# Editing a nanobody against a bacterial ABM domain protein

The nanobody covered a patch where a helical stretch of its target, a bacterial ABM domain-containing protein, lay beside a proline-rich loop. The patch had a hydrophobic middle, with charged and polar side chains around the rim. No experiments were involved: every structure and every binding outcome here was computed.

Target sequence: MAILMIHDVSDGRLAEYDRVIKALEAAGQGNPPGRLSHVAARKGDGYLVVDVWESQEAFDRFGQTLVPLLEQAGGRVPTPQIHPVHNVIKGA

Starting nanobody (VHH): QVQLQESGGGLVQAGGSLRLSCVASGRLSAWSRLVWFRQAPGKERKFVAAIQFSRTEYAESVKGRFTISRDNAKNTVHLQMNSLKPEDTAVYYCHSYNLLTKEHYWGKGTQVTVSS

Residues are numbered sequentially along each chain, without an antibody numbering scheme.

At the start, the binder's CDR1 lay along the helical stretch. Its R27 rested against target R61, S29 hydrogen-bonded to D60, A30 sat against G63, Q64 and V67, and W31 touched F59, V67 and P80. In CDR2, binder F53 covered target V67 and V77, while S54 hydrogen-bonded to E71. From CDR3, L100 reached target F59 and P80.

Each trial was built on the best design so far, called the reference, and compared with it.

## 1. Position 53

Changing F to G at position 53 was predicted to destabilize the complex severely. The binder's phenylalanine had covered target V67 and V77, and with glycine there was no reliable bound pose. Removing the ring probably left both valines without a hydrophobic partner. The edit was dropped.

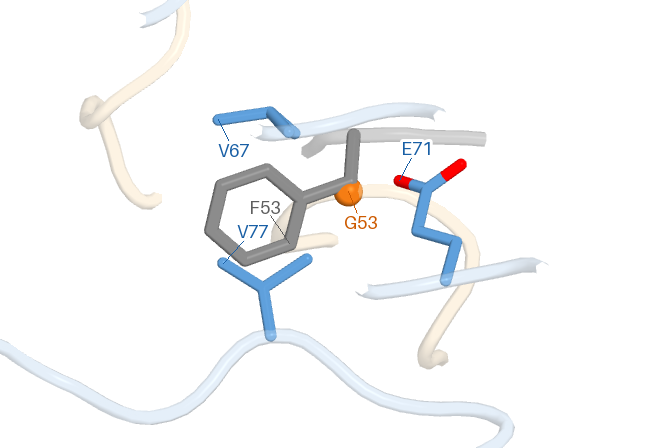
F to G at binder position 53 near target V67, E71 and V77, with the old side chain in gray, the new residue in orange and the target's residues in blue. The close-ups each come from a single predicted structure, whose polar contacts are dashed; the text counts only contacts that most of the models share.

## 2. Position 100

With L to G at position 100, computed binding went down. The leucine had lain against target F59 and P80, whereas glycine only grazed T79, P80 and I82. Binder W31 gained a hydrogen bond to the backbone of target P78, and binder T101 settled against I82, but these apparently did not make up for the missing side chain. Leucine stayed.

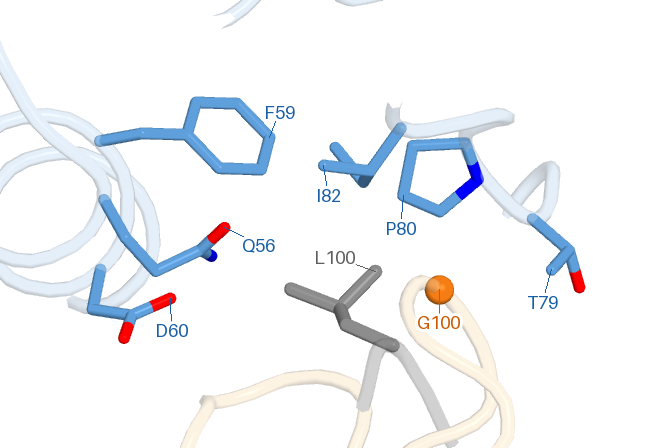
L to G at binder position 100, with target F59, T79, P80 and I82.

## 3. Positions 30 and 54

A to L at position 30, together with S to D at position 54, ranked far worse, and the binder had no dependable placement. Its small A30 had fitted against target G63, Q64 and V67, where leucine may have been too bulky. Its S54 had hydrogen-bonded to target E71, where aspartate would bring two negative charges together. Either edit could have been responsible, and neither was kept.

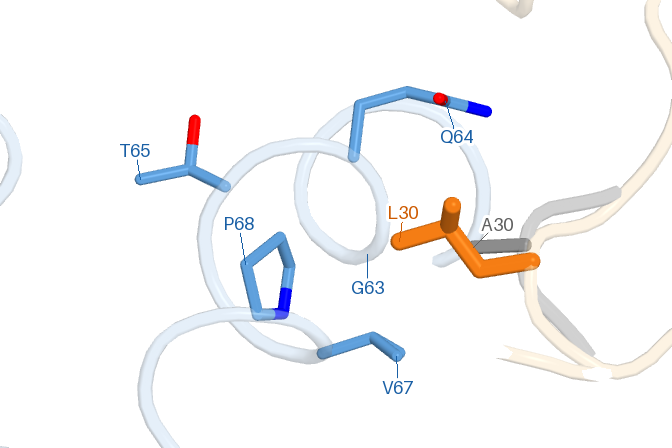
A to L at binder position 30, laid onto the earlier design's pose, beside target G63, Q64 and V67.

## 4. Positions 31 and 53

Predicted affinity fell sharply with W to F at position 31 and F to G at position 53. The binder's tryptophan had touched target F59, V67 and P80, and its phenylalanine V67 and V77; the variant gave no trustworthy pose. Glycine at 53 had done this alone in trial 1, so the rejected pair said little about position 31.

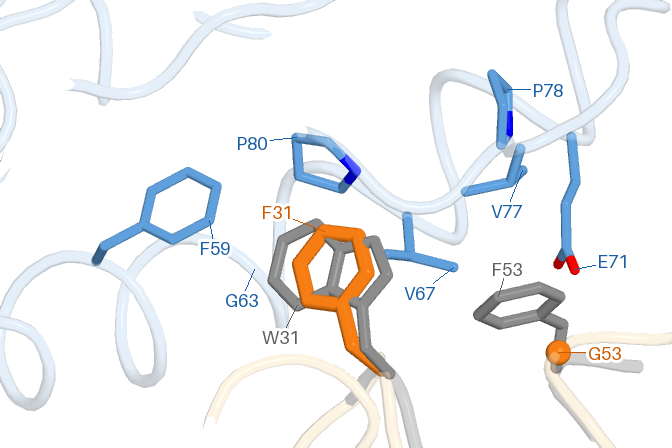
W to F at binder position 31 and F to G at 53, with target F59, V67, V77 and P80.

## 5. Position 53

F to E at position 53 was predicted to be strongly deleterious, and no convincing complex emerged. Glutamate would put a charge against target V67 and V77, which cannot compensate for the water it must shed. The nearby target E71 may also have repelled it. The reference kept its phenylalanine.

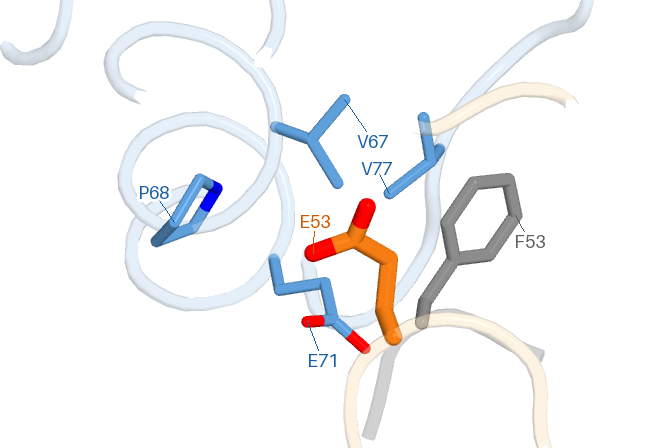
F to E at binder position 53, laid onto the earlier design's pose, near target V67, E71 and V77.

## 6. Positions 31 and 53

Pairing W to F at position 31 with F to L at position 53 sent computed binding far down. The two original rings had shared target V67 and spanned the surface from F59 to V77. Both replacements were hydrophobic but smaller, and may have covered too little of it to define a pose. This trial could not separate their effects, and both were discarded.

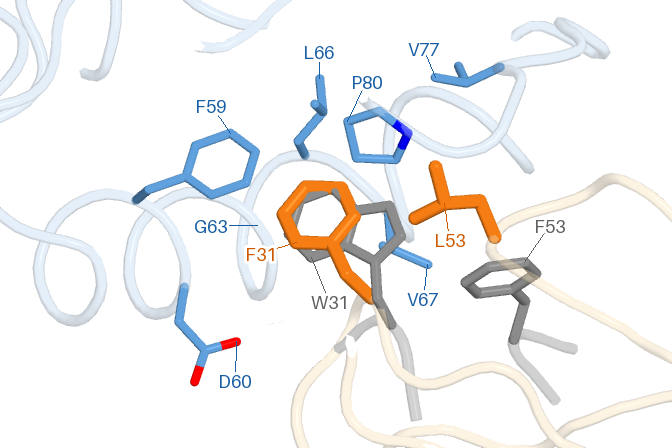
W to F at binder position 31 and F to L at 53, with target F59, V67, V77 and P80.

## 7. Positions 27 and 53

The variant with R to K at position 27 and F to I at position 53 ranked much worse, with its docking left uncertain. Lysine preserved the binder's positive charge beside target R61, while isoleucine replaced the flat ring over V67 and V77 with a shorter, branched group. Earlier trials made position 53 the likelier cause, though neither edit was isolated here. Both were dropped.

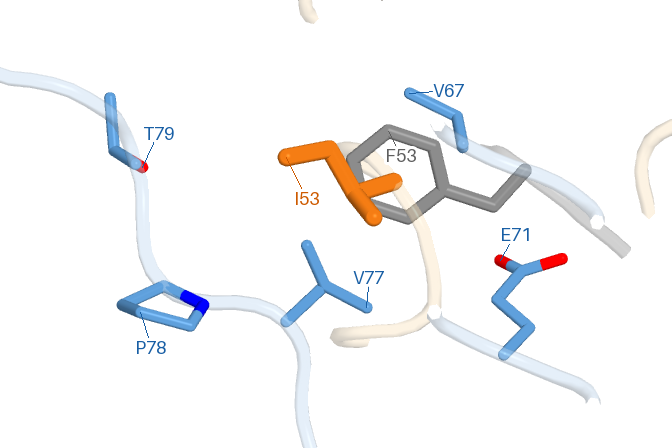
F to I at binder position 53, with target V67, E71 and V77.

## 8. Position 100

Changing L to F at position 100 was predicted to destabilize the complex greatly. Leucine had fitted against target F59 and P80, but phenylalanine yielded no reliable pose. Even glycine had preserved one, which suggested that a rigid ring was harder to accommodate here than a gap. Leucine remained.

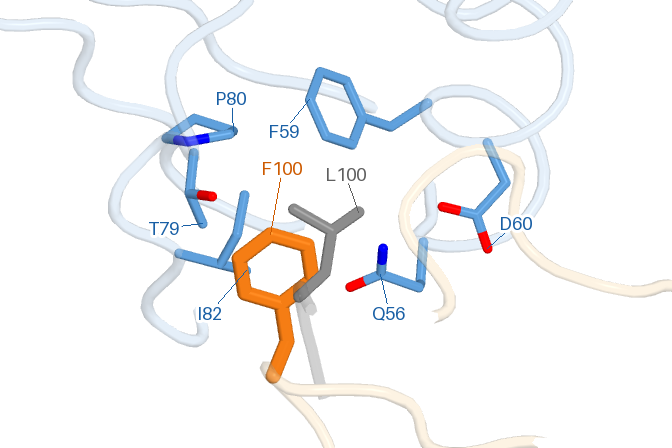
L to F at binder position 100, near target F59, P80 and I82.

## 9. Positions 29 and 99

Computed binding dropped steeply with S to D at position 29 and L to F at position 99, and the binder found no settled placement. Its S29 had hydrogen-bonded to target D60, so aspartate plausibly turned an attraction into a repulsion. Its L99 had only brushed target T79, but a cost from the larger ring could not be excluded. Neither edit went forward.

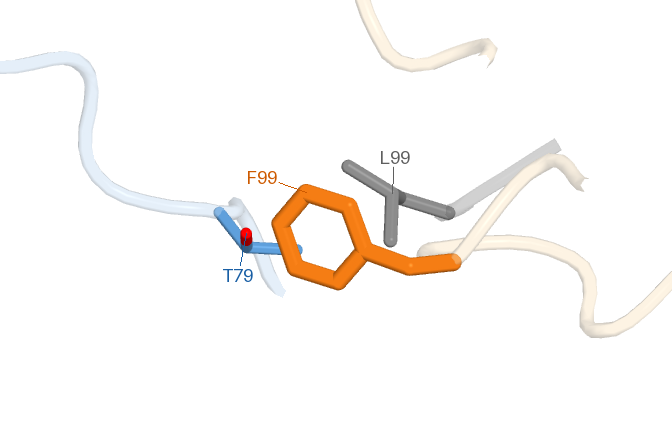
L to F at binder position 99, laid onto the earlier design's pose, beside target T79.

## 10. Position 101

T to V at position 101 was predicted to be neutral. These similarly shaped side chains both made only glancing contact with target Q56, so the hydroxyl probably contributed little. Elsewhere, binder W31 gained contact with T79 and a hydrogen bond to the P78 backbone, while binder R27 stopped resting on R61. The reference was unchanged.

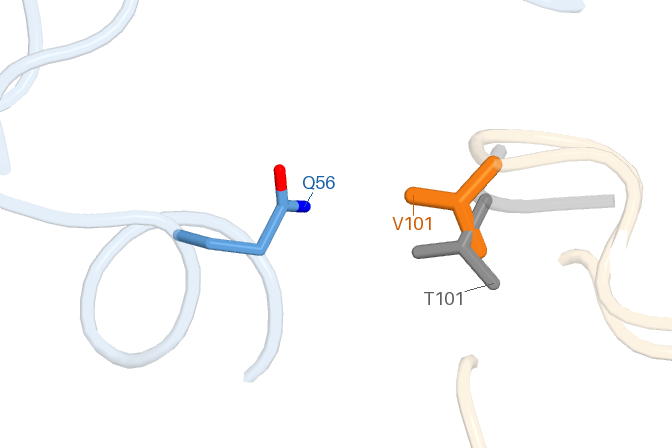
T to V at binder position 101, beside target Q56.

## 11. Position 53

On its own, F to L at position 53 ranked far worse and left no credible pose. This edit was therefore enough to account for trial 6. Hydrophobicity alone did not seem to satisfy target V67 and V77, which apparently needed the breadth of a ring. Phenylalanine was retained.

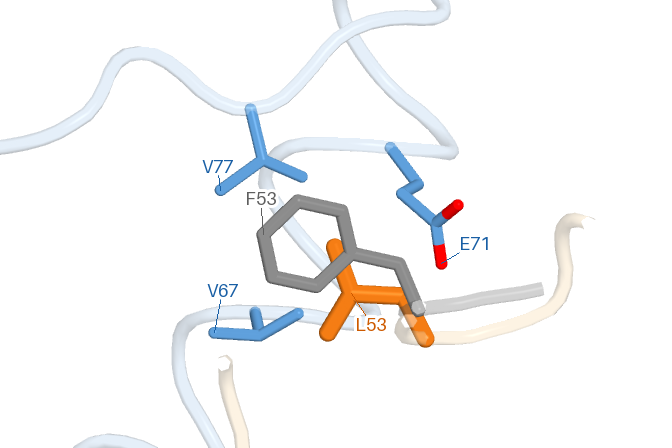
F to L at binder position 53, laid onto the earlier design's pose, with target V67, E71 and V77.

## 12. Positions 27 and 100

Combining R to K at position 27 with L to F at position 100 made predicted affinity fall a long way. The binder's former contacts with target R61, F59 and P80 could no longer be placed with confidence. Phenylalanine at 100 had had the same effect alone, so the role of lysine stayed unknown. The pair was set aside.

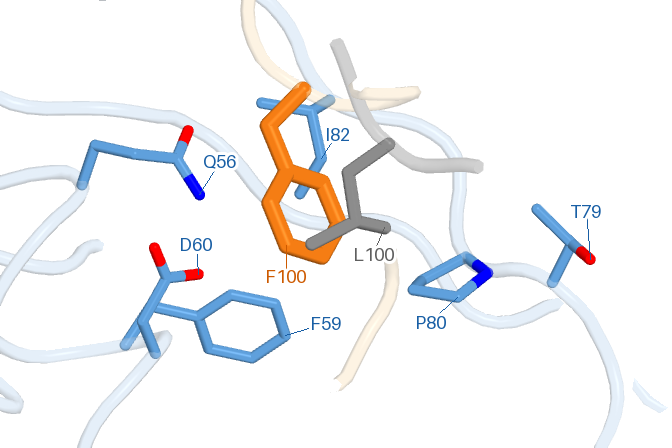
L to F at binder position 100, shown with target F59, T79, P80 and I82.

## 13. Position 100

L to K at position 100 was predicted to be highly deleterious, with no well-defined complex. Lysine would carry a charge into the nonpolar site that leucine had occupied against target F59 and P80. With the glycine and phenylalanine results, this pointed to a need for a medium-sized, uncharged side chain. Leucine stayed again.

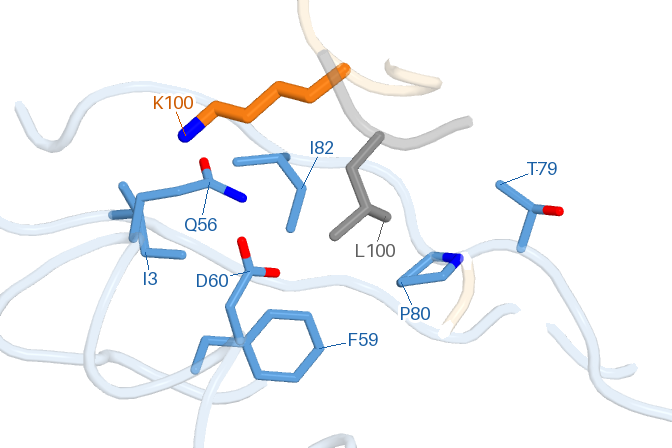
L to K at binder position 100, laid onto the earlier design's pose, near target F59, P80 and I82.

## 14. Position 53

Changing F to Y at position 53 was predicted to stabilize the complex. Tyrosine lay against target V67 and V77 just as phenylalanine had, preserving the ring that every earlier replacement lacked. No new hydrogen bond appeared, so the contacts did not explain the gain. The Y53 design became the reference.

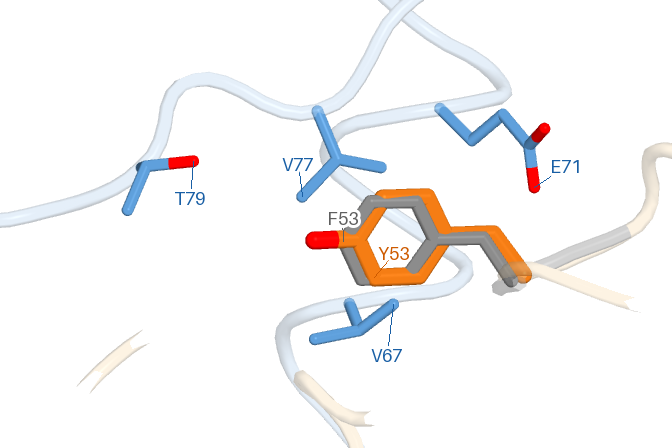
F to Y at binder position 53, with target V67, E71, V77 and T79.

## 15. Position 53

With Y to I at position 53, computed binding went down sharply. The tyrosine's contact with target V67 and V77 gave way to an unresolved pose. Isoleucine alone could thus account for trial 7, and it strengthened the inference that this site needed an aromatic ring. Tyrosine was kept.

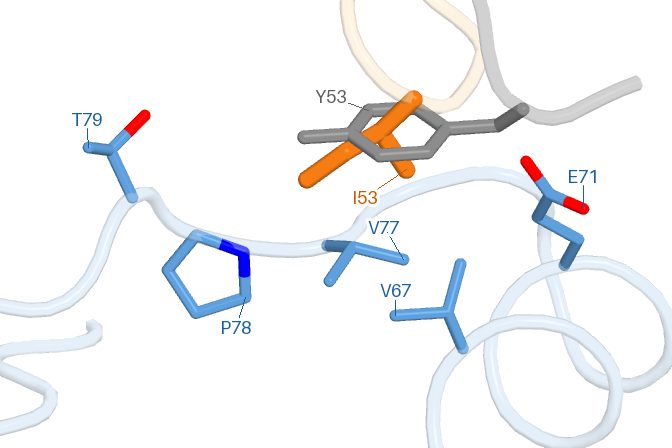
Y to I at binder position 53, near target V67, E71 and V77.

## 16. Position 27

Predicted affinity rose with R to L at position 27. The binder's arginine had held a positive charge close to target R61, whereas leucine nestled against D60, R61 and Q64. It probably relieved the repulsion while using the nonpolar stems of those polar side chains. Binder W31 also gained contact with target T79 and a hydrogen bond to the P78 backbone. L27 joined Y53 in the new reference.

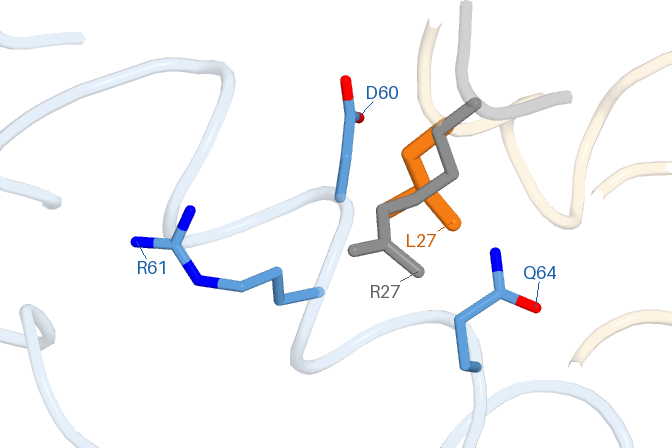
R to L at binder position 27, with target D60, R61 and Q64.

## 17. Positions 100 and 101

L to I at position 100, made together with T to N at position 101, ranked better. In the reference, binder L100 now lay against target P80 and I82, and isoleucine kept those partners. Neither threonine nor asparagine at 101 touched the target consistently. Isoleucine fitted the apparent preference for a medium-sized aliphatic group, but the contacts did not explain the gain, and neither edit could be credited alone. Both were carried forward.

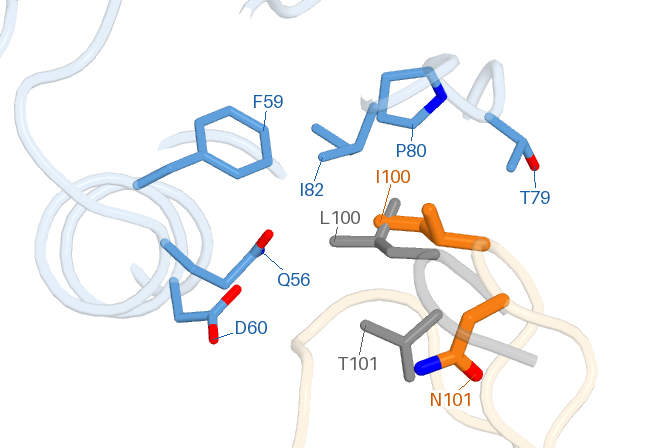
L to I at binder position 100 and T to N at 101, with target Q56, F59, P80 and I82.

## 18. Positions 27 and 99

Computed binding held about level with L to F at position 27 and L to I at position 99. Phenylalanine kept the leucine's contacts with target D60, R61 and Q64, and isoleucine merely skimmed T79 and P80. Binder S29 and N98 gained hydrogen bonds to target D60, which W31 now touched too. However, W31 lost its bond to the P78 backbone, and binder I100 lost its contact with P80. These shifts may have cancelled out, and the reference stood.

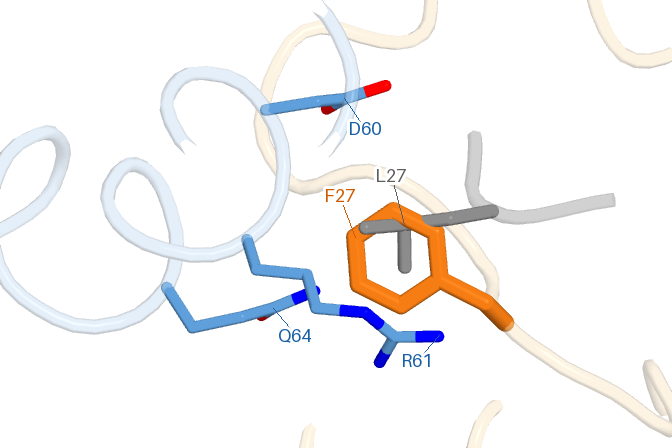
L to F at binder position 27, beside target D60, R61 and Q64.

## 19. Positions 27 and 53

L to E at position 27, along with Y to F at position 53, was predicted to destabilize the complex markedly. Glutamate hydrogen-bonded to target Q64 but gave up the leucine's close fit against D60, R61 and Q64, and its charge may have been unwelcome near D60. Phenylalanine still covered target V67 and V77 and also touched E71, while binder W31 lost its bond to the P78 backbone. Phenylalanine had already ranked below tyrosine, so both edits may have contributed. Neither was adopted.

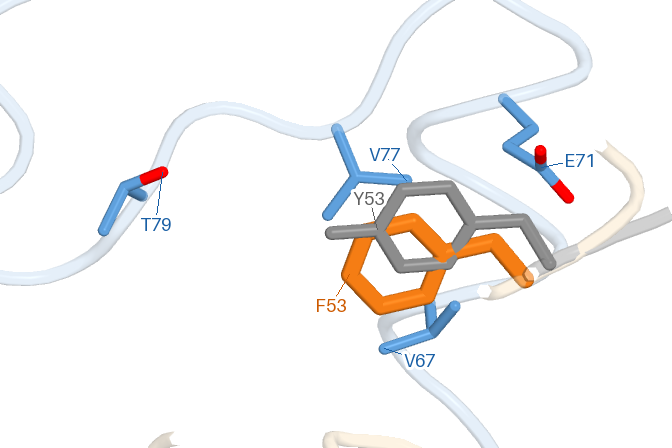
Y to F at binder position 53, with target V67, E71, V77 and T79.

## What this target wants from a binder

The best design came from trial 17. It carried R to L at position 27, F to Y at 53, L to I at 100 and T to N at 101. It ranked far better than the start, and its interface was predicted with confidence.

Final nanobody: QVQLQESGGGLVQAGGSLRLSCVASGLLSAWSRLVWFRQAPGKERKFVAAIQYSRTEYAESVKGRFTISRDNAKNTVHLQMNSLKPEDTAVYYCHSYNLINKEHYWGKGTQVTVSS

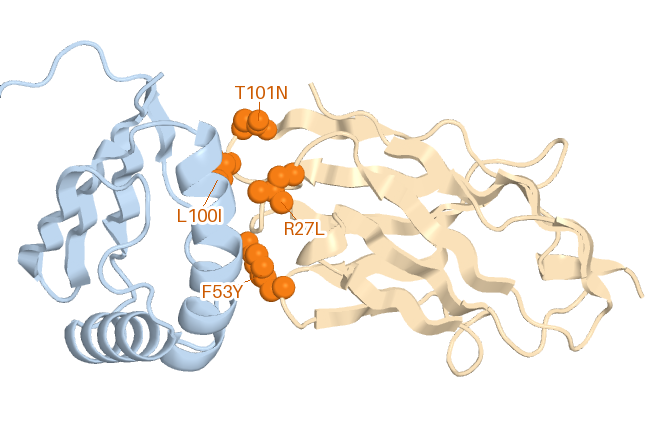
The whole final complex, with the target in pale blue, the binder in pale orange and the side chains that differ from the start as orange spheres.

The predictions favored an aromatic ring at binder position 53, over target V67 and V77, with tyrosine ahead of phenylalanine. At 100 they favored leucine or isoleucine, against target P80 and I82. At 27 they favored an uncharged hydrophobic side chain against target D60, R61 and Q64: leucine did well, and phenylalanine appeared tolerable within a pair of edits.

Binder W31 formed the centre of the final interface, touching target F59, G63, L66, V67, V77, T79 and P80 and hydrogen-bonding to the P78 backbone. Around it, the small binder A30 sat against the helix, S54 hydrogen-bonded to target E71, and both the L28 backbone and framework N72 hydrogen-bonded to target Q64. None of these was edited alone, so the case for keeping them rested mainly on their contacts.

The predictions disfavored glycine, glutamate, leucine and isoleucine at binder position 53, and glycine, phenylalanine and lysine at 100. They also argued against arginine at 27, beside target R61. More tentatively, since the evidence came from paired edits, they disfavored bulk at 30 and acidic side chains at 27, 29 and 54, near target D60 and E71.